User: My target is the PrcB C-terminal sequence from Myroides, possibly a single domain of the protein.

Target: MKKNIWMLAALMIMLGSCNTANSTKTEVKENIELADNTVSEDVPYIEAKGFFVLNTVKNEKVESLRITSQDHFDKFFGVARTMGKEGEPTTIDFKKSFVLALIGQPTEKETSFKIEKLNTQGDNLELIYSIKQEQEDRSYTIHPCLILVIDKKHEKDVRFLPQ

Starting minibinder, 88 residues: MKKVRMKVEITEDGETILYIVVYDEDGNPLTEATVEFFPDGTIRLTFFEYNEDDELVSNQAMNFKPGGEEDVAELIKERLGVELELEN

Predicted structure:
């Protein structure tokens, strides 16, 4: 079947990256095996706005956090002060939601986190993200962060996966 | 002609806060900045950007060492089109 040939070629390419693709690929595995039999489903989220990392946070490397209470959230984040009504922060109800957060080191380089994917993987959530950093130093420091609000029904152990 | 609103607040902790909002010709907020002057002389500048539906899409915060007032004023001029003179 033509589609299965293409899928096998794609799998062989991926298995070829795994060093041992040629030794056991046909006798050990069930045919048409997706890479490692994992089931992955996208998880909806809201990216929270209107917050900043408190100046009391002194991280020397990227911090990866699962936050399930307001008291825990308030240890890391403050509300950005605004006069505009539309500038109010995202409402987070920790009775119905939890937070996944990334906090980068303070830096003079423009830096941002990008979500590549948030999905289930077996018994875990996987947050796949990348960091974009410009090389020019600015005359100011930023404290990069990313804050995701997720329905509590999706709460699981989390793997934070940088690309 | 763009309208600009400004407000100054002094907190119990000794912070001085300057709020700046620039509106479009229809009276909708285009951009906003908040400048926080801390007692130790450090400054936090936050820009807020809104989409066409008046939803907040960005709130970028920048921290300046003491003496950063001129740099803050330049960024505000660049982003908001507002010329400020800030004094120590």
């Amino acid at each position: 079947m033509k589609k299965n040939i293409w899928m096998l070629a794609a799998l062989m390419i991926m298995l070829g990256s795994c060093n041992t693709a040629n030794s056991t690929k046909t006798e050990v595995k069930e045919n048409i095996e997706l890479a490692d039999n994992t089931v992955s489903e996208d998880v909806p989220y809201i990216e929270a706005k209107g917050f900043f990392v408190l100046n009391t946070v002194k991280n020397e490397k990227v911090e990866s956090l699962r936050i399930t209470s307001q008291d825990h959230f308030d240890k890391f984040f403050g509300v950005a002060r605004t006069m505009g009504k539309e500038g109010e922060p995202t409402t987070i109800d920790f009775k119905k939601s939890f937070v996944l957060a990334l906090i980068g080191q303070p830096t003079e380089k423009e830096t941002s986190f990008k979500i590549e994917k948030l999905n289930t993987q077996g018994d875990n959530l996987e947050l796949i993200y990348s960091i974009k950093q410009e090389q020019e130093d600015r005359s100011y420091t930023i404290h990069p962060c990313l804050i995701l609000v997720i329905d509590k029904k999706h709460e699981k152990d989390v793997r934070f996966l940088p690309q | 002609m763009k309208k600009v609103r400004m407000k100054v607040e002094i907190t119990e902790d000794g912070e001085t806060i300057l709020y700046i909002v620039v509106y479009d010709e229809d009276g909708n907020p285009l951009t906003e900045a908040t400048v926080e002057f801390f007692p130790d002389g450090t400054i936090r500048l936050t820009f807020f950007e809104y989409n066409e539906d008046d939803e907040l899409v960005s709130n970028q915060a920048m921290n300046f060492k003491p003496g950063g007032e001129e740099d803050v004023a330049e960024l505000i001029k660049e982003r908001l089109g507002v010329e400020l003179e800030l004094e120590n």

Where does the binder sit?

Reply: It covers target Ala80 to Glu88, with further contacts around Lys49 to Phe52, Glu110 and Arg138 to His143. The site is mostly loops, which the binder meets mainly with its strands and a helix. All structures and binding effects here are computed predictions, not measurements.

User: I'll name binder residues first, then their target contacts. Loop residue Pro29 only grazes Glu86. Is P29K an improvement or a regression?

Reply: A predicted improvement, so it enters the working design. Lys29 packs against target Glu86, forms a salt bridge with it and hydrogen-bonds to the Met83 backbone. A longer side chain probably reaches this loop better than proline.

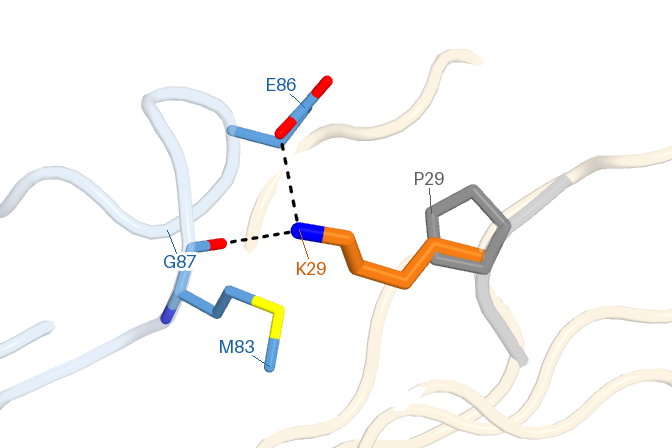
P29K near target Met83, Glu86 and Gly87, with the old binder overlaid on the new pose, the old side chain gray, the new orange and the target blue. Dashes in these pictures mark polar contacts in a single prediction; the text follows the consensus of the predictions, so the two can differ.

User: Tyr50 rests on Glu86 and Gly87, Asp54 skims Glu86, and Met62 meets Tyr140. Does Y50F+D54S+M62H hurt binding?

Reply: No, it is predicted to help, and all three carry forward. Phe50 and Ser54 keep similar contacts, while His62 adds target Ile142. That packing, or less negative charge near Glu86, may contribute, but no change is isolated.

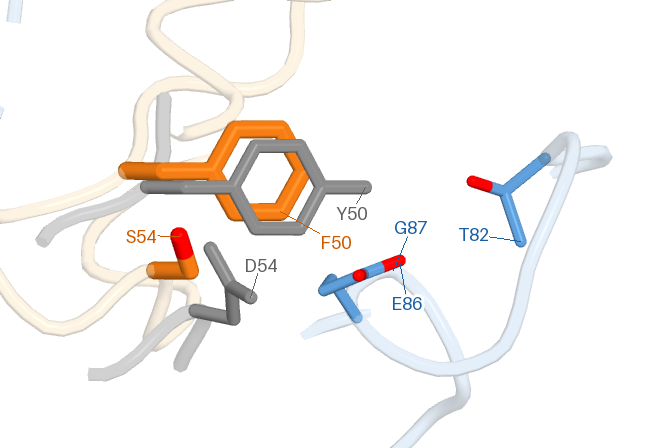
Y50F+D54S beside target Thr82, Glu86 and Gly87.

User: Lys7 touches Met83, Ile17 touches Arg81, and Asp71 touches Ser139. If built, would K7R+I17T+D71Q beat the working design?

Reply: Probably not; it is expected to fall far short. Arg7 keeps Met83, but Thr17 loses Arg81 and Gln71 hardly reaches Ser139. Binder Glu15 also loses its salt bridge to Arg81, suggesting a cost to uncovering that arginine.

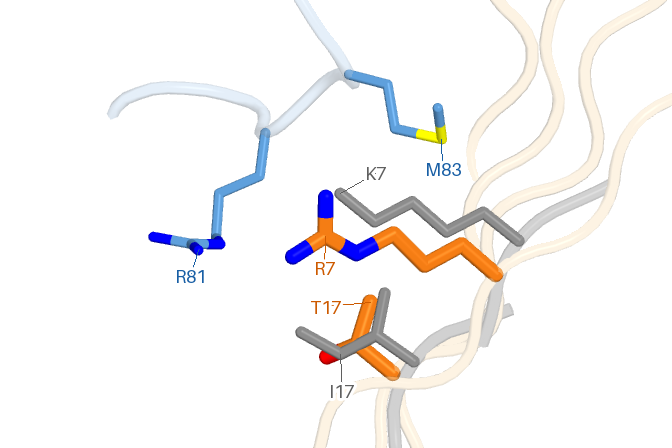
K7R+I17T beside target Arg81 and Met83.

User: Glu32 hydrogen-bonds to Thr82 and the Met83 backbone, Arg44 lies against Phe52, and Glu78 pairs with Arg138. Is E32A+R44E+E78S a gain or a loss?

Reply: A predicted loss. Ala32 only brushes Thr82, and the other two disengage. Contacts disappear at three separate patches, and any of them could matter.

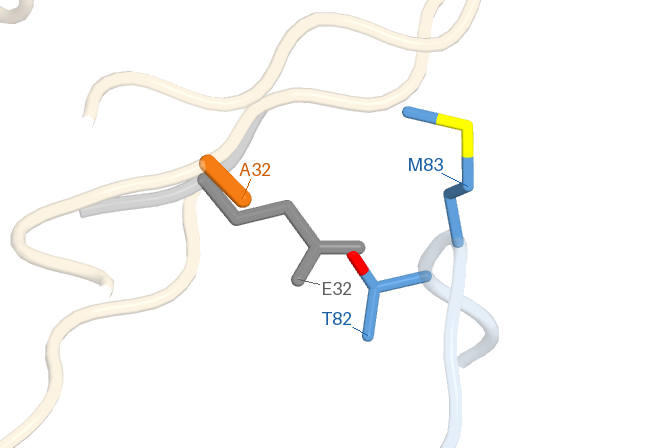
E32A beside target Thr82 and Met83.

User: Thr11 grazes Arg81, Lys29 holds Met83 and Glu86, and Thr34 bonds to the Arg81 backbone. Does T11W+K29A+T34S hurt?

Reply: Yes, predicted binding drops sharply. Trp11 packs against Arg81 and Ser34 keeps the bond, but Ala29 loses its contacts. That loss is a plausible cause, though the bulky tryptophan could also contribute.

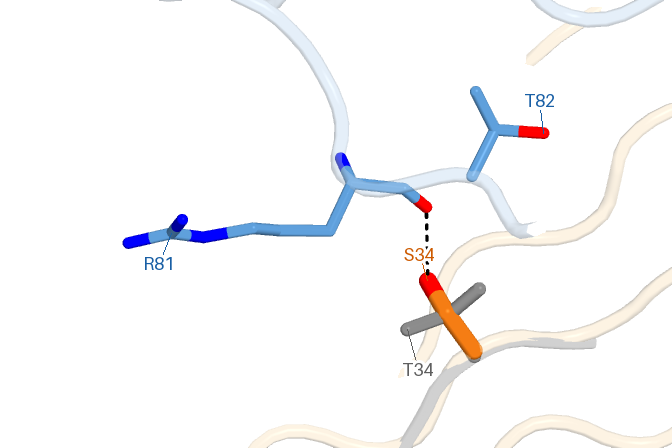
T34S beside target Arg81 and Thr82.

User: Lys29 has those same partners, Glu49 has no stable one, and helix residue Leu75 meets Tyr140. Would K29R+E49Q+L75H do better?

Reply: Probably not; it is modelled as much weaker. Arg29 keeps the salt bridge but loses the backbone bond, Gln49 stays unengaged, and His75 still meets Tyr140. Binder Glu32 loses its bond to target Thr82. A looser loop, or added polarity against Tyr140, may be responsible.

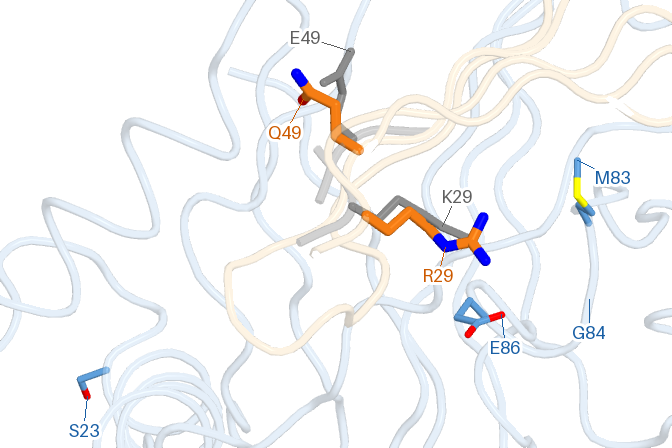
K29R+E49Q with target Met83, Gly84 and Glu86.

User: Lys7 contacts Met83, Gln60 contacts Ile142, and His62 spans Tyr140 and Ile142. Is K7I+Q60Y+H62V an improvement or a regression?

Reply: A predicted regression. The packing partners remain, and Tyr60 hydrogen-bonds to target Glu110. However, binder Arg79 loses its salt bridge to that glutamate, possibly a poor trade.

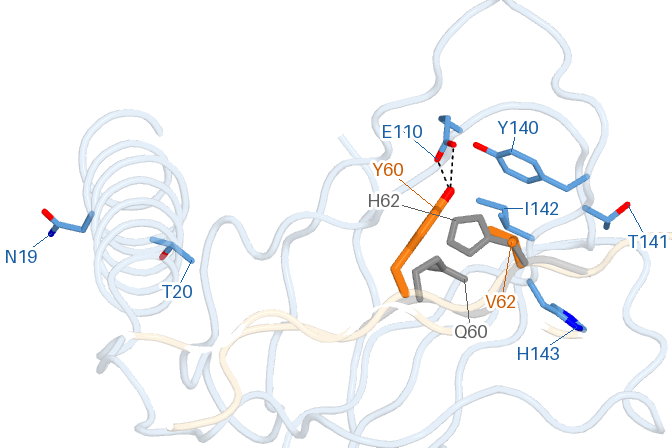
Q60Y+H62V near target Glu110, Tyr140 and Ile142.

User: Glu36 forms a salt bridge with Arg81, Leu56 touches Lys49 and Gly87, and Asp71 meets Ser139. Does E36F+L56Y+D71N weaken binding?

Reply: Yes, greatly, in the prediction. Tyr56 adds a bond to the target Gly50 backbone and Asn71 keeps Ser139, but Phe36 offers Arg81 only packing, and the binder shifts. The missing charge pair may be part of the cost.

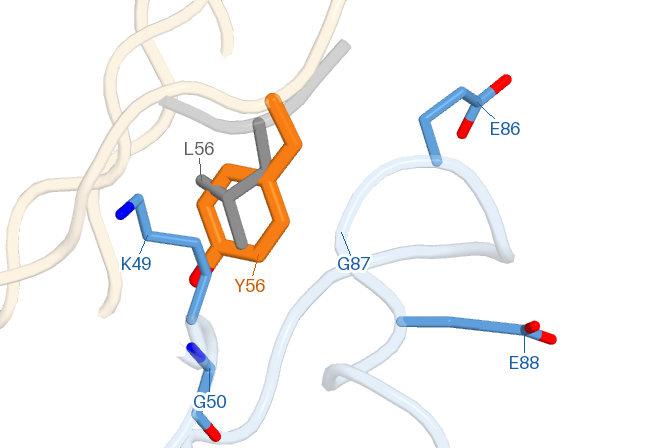
L56Y near target Lys49, Gly50 and Gly87, with the old binder overlaid on the new pose.

User: Thr34 packs against Arg81 and bonds to its backbone, Phe47 has no lasting contact, and Val57 makes a backbone bond to Lys49. Would T34V+F47L+V57L beat the working design?

Reply: Most likely, yes; predicted binding improves, and all three are kept. Val34 retains the packing without the hydrogen bond, Leu47 stays off the target, and Leu57 keeps the backbone bond. The contacts don't explain this gain.

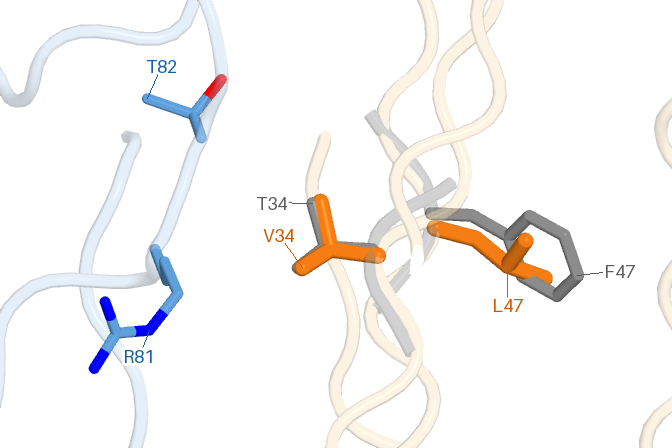
T34V+F47L with target Arg81 and Thr82.

User: Glu32 bonds to Thr82 and Met83, Phe64 meets Tyr140, and Arg79 pairs with Glu110 while close to the like-charged Arg138. Is E32M+F64Y+R79W a step forward or back?

Reply: Back, by prediction. Tyr64 adds target Ser139, but Met32 merely rests on Thr82 and Trp79 disengages. The lost polar contacts seem to outweigh any relief from repulsion.

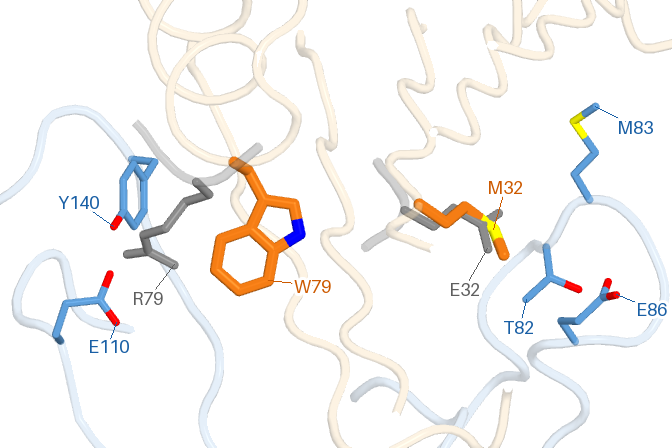
E32M+R79W with target Thr82, Met83, Glu110 and Tyr140.

User: Loop residue Leu56 lies against Lys49 and Gly87. Does L56V alone hurt?

Reply: Yes, it lowers predicted binding. Val56 keeps both partners, but binder Lys29 loses its salt bridge and binder Glu32 its bond to target Thr82. The shorter, beta-branched side chain may seat that target loop differently.

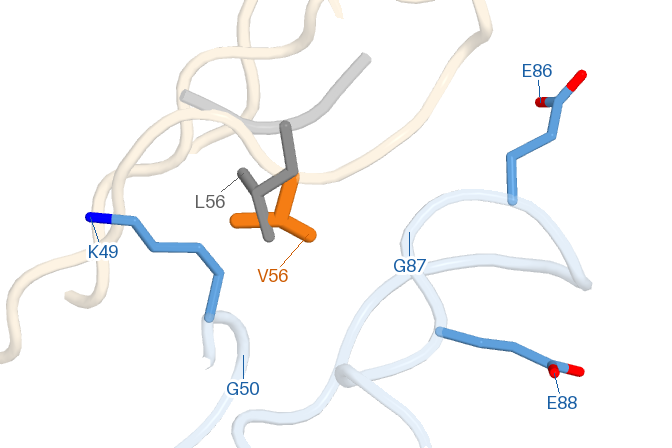
L56V beside target Lys49, Gly50 and Gly87.

User: Glu36 pairs with Arg81, Asn59 bonds to the Gly50 and Phe51 backbone, and Phe64 meets Tyr140. Would E36L+N59L+F64H come out ahead?

Reply: Probably not; it is expected to trail badly. Leu36 leaves Arg81, Leu59 packs against target Gly50 and Ala80, and His64 keeps Tyr140. Leucine side chains can supply neither the salt bridge nor the hydrogen bonds, a likely cost.

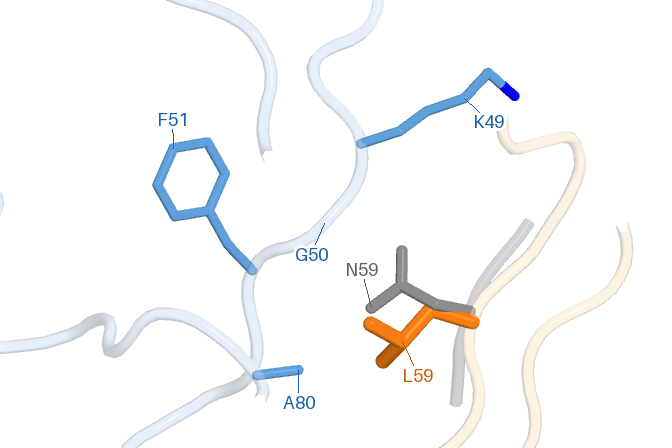
N59L beside target Gly50, Phe51 and Ala80.

User: Lys7 touches Met83, Phe64 touches Tyr140, and Arg79 pairs with Glu110. Is K7R+F64H+R79L an improvement or a regression?

Reply: A large predicted regression. Arg7 and His64 keep their partners, but Leu79 disengages, the binder moves, and salt bridges to target Arg81 and Glu86 also break. The damage may therefore be spread across the interface.

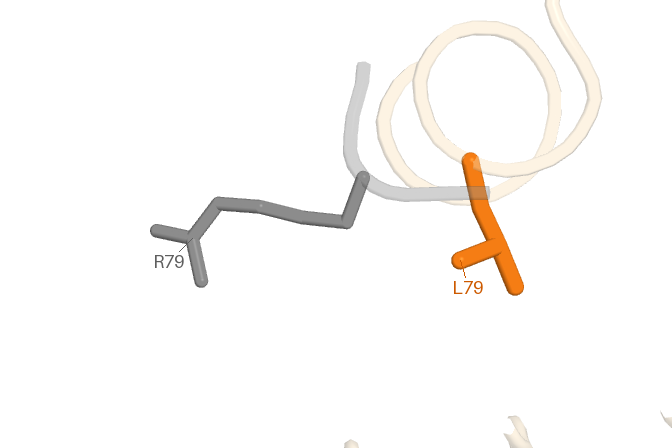
R79L with the old binder overlaid on the new pose and no target residue near enough to draw.

User: Lys29 has its Met83 backbone bond and Glu86 salt bridge. Does K29L hurt?

Reply: No, predicted binding is essentially unchanged, and the working design keeps lysine. Leu29 simply packs against Glu86. This suggests that reaching the loop, or replacing proline, matters more than charge.

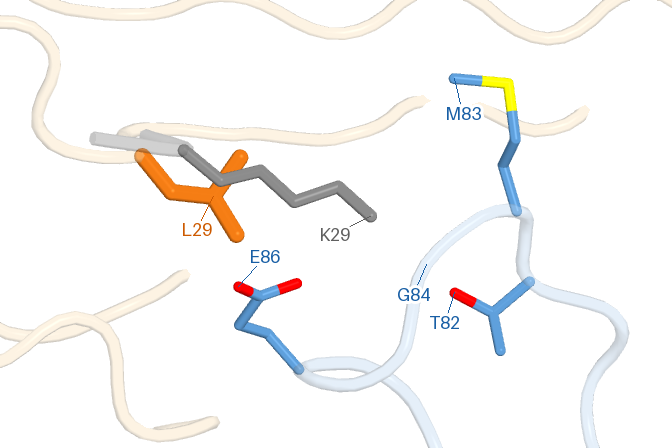
K29L beside target Met83, Gly84 and Glu86.

User: Tyr19 spans Arg81, Thr82 and Met83, Leu57 makes a backbone bond to Lys49, and Leu75 meets Tyr140. Would Y19Q+L57F+L75V bind better?

Reply: Probably not; it is predicted to fall short. Phe57 and Val75 keep their contacts, but Gln19 reaches only Met83, and binder Arg79 loses target Glu110. Glutamine probably cannot replace the ring's broad surface.

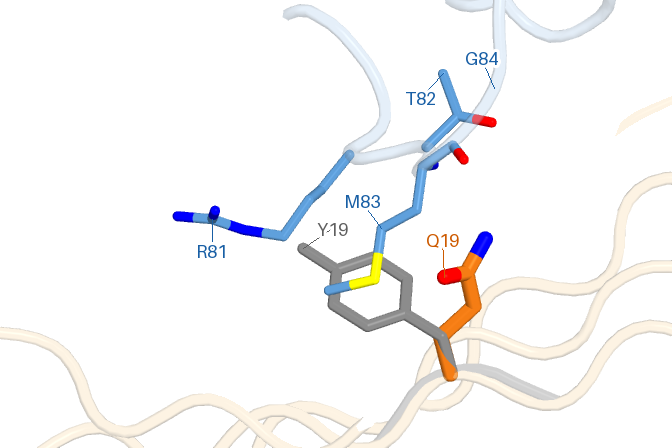
Y19Q beside target Arg81, Thr82 and Met83.

User: Val34 and Glu36 both engage Arg81, and Gln60 touches Ile142. Is V34L+E36D+Q60D a gain or a loss?

Reply: A large predicted loss. Leu34 still meets Arg81, but neither aspartate holds a contact. Asp36 keeps the charge yet seems too short to use it, though this step doesn't isolate that change.

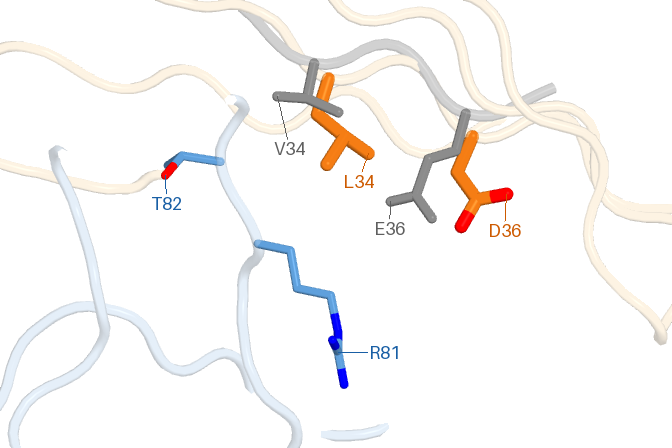
V34L+E36D beside target Arg81 and Thr82.

User: Lys29 holds Met83 and Glu86, Leu56 touches Lys49 and Gly87, and His62 spans Tyr140 and Ile142. Does K29N+L56H+H62W hurt?

Reply: Yes, modelled binding is far weaker. Asn29 hydrogen-bonds to Glu86 but loses Met83, and His56 loses Gly87. Trp62 keeps its packing and bonds to target Glu110, which loses binder Arg79. Disturbance at both patches may add up.

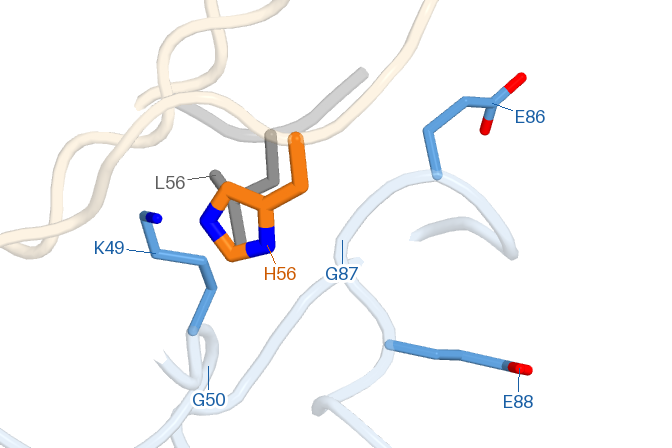
L56H beside target Lys49, Gly50 and Gly87.

User: Which design is best overall?

Reply: The one carrying P29K+T34V+F47L+Y50F+D54S+V57L+M62H. It is predicted to bind far better than the start, with a confidently modelled interface.

Final sequence: MKKVRMKVEITEDGETILYIVVYDEDGNKLTEAVVEFFPDGTIRLTLFEFNEDSELLSNQAHNFKPGGEEDVAELIKERLGVELELEN

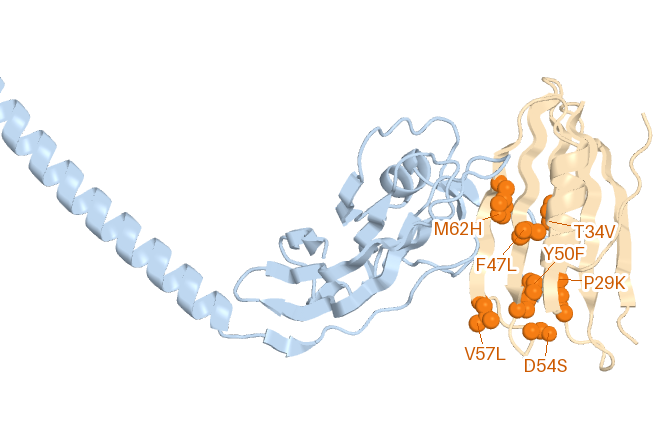
The final complex, with the target pale blue, the binder pale orange and side chains that differ from the start as orange spheres.

User: What does this target want from a binder?

Reply: The predictions favor a close fit around target Arg81 to Gly87. Binder Glu15 and Glu36 pair with Arg81, while binder Ile17, Tyr19, Val34 and Phe48 pack around it. Binder Glu32 hydrogen-bonds to target Thr82 and Met83. Single changes show that lysine or leucine suits binder position 29, and that leucine beats valine at 56.

On the flanks, binder Leu57, Asn59 and Asn63 make hydrogen bonds involving backbone atoms. Binder His62, Phe64 and Leu75 surround target Tyr140 with rings and nonpolar surface, and binder Glu78 and Arg79 pair with target Arg138 and Glu110, respectively.

The predictions disfavor shortening or neutralizing the binder's glutamates at 32 and 36, removing its ring at 19, and trading its polar anchors at 59 and 79 for hydrophobic side chains. Those warnings come from combined changes, so each position's share is uncertain.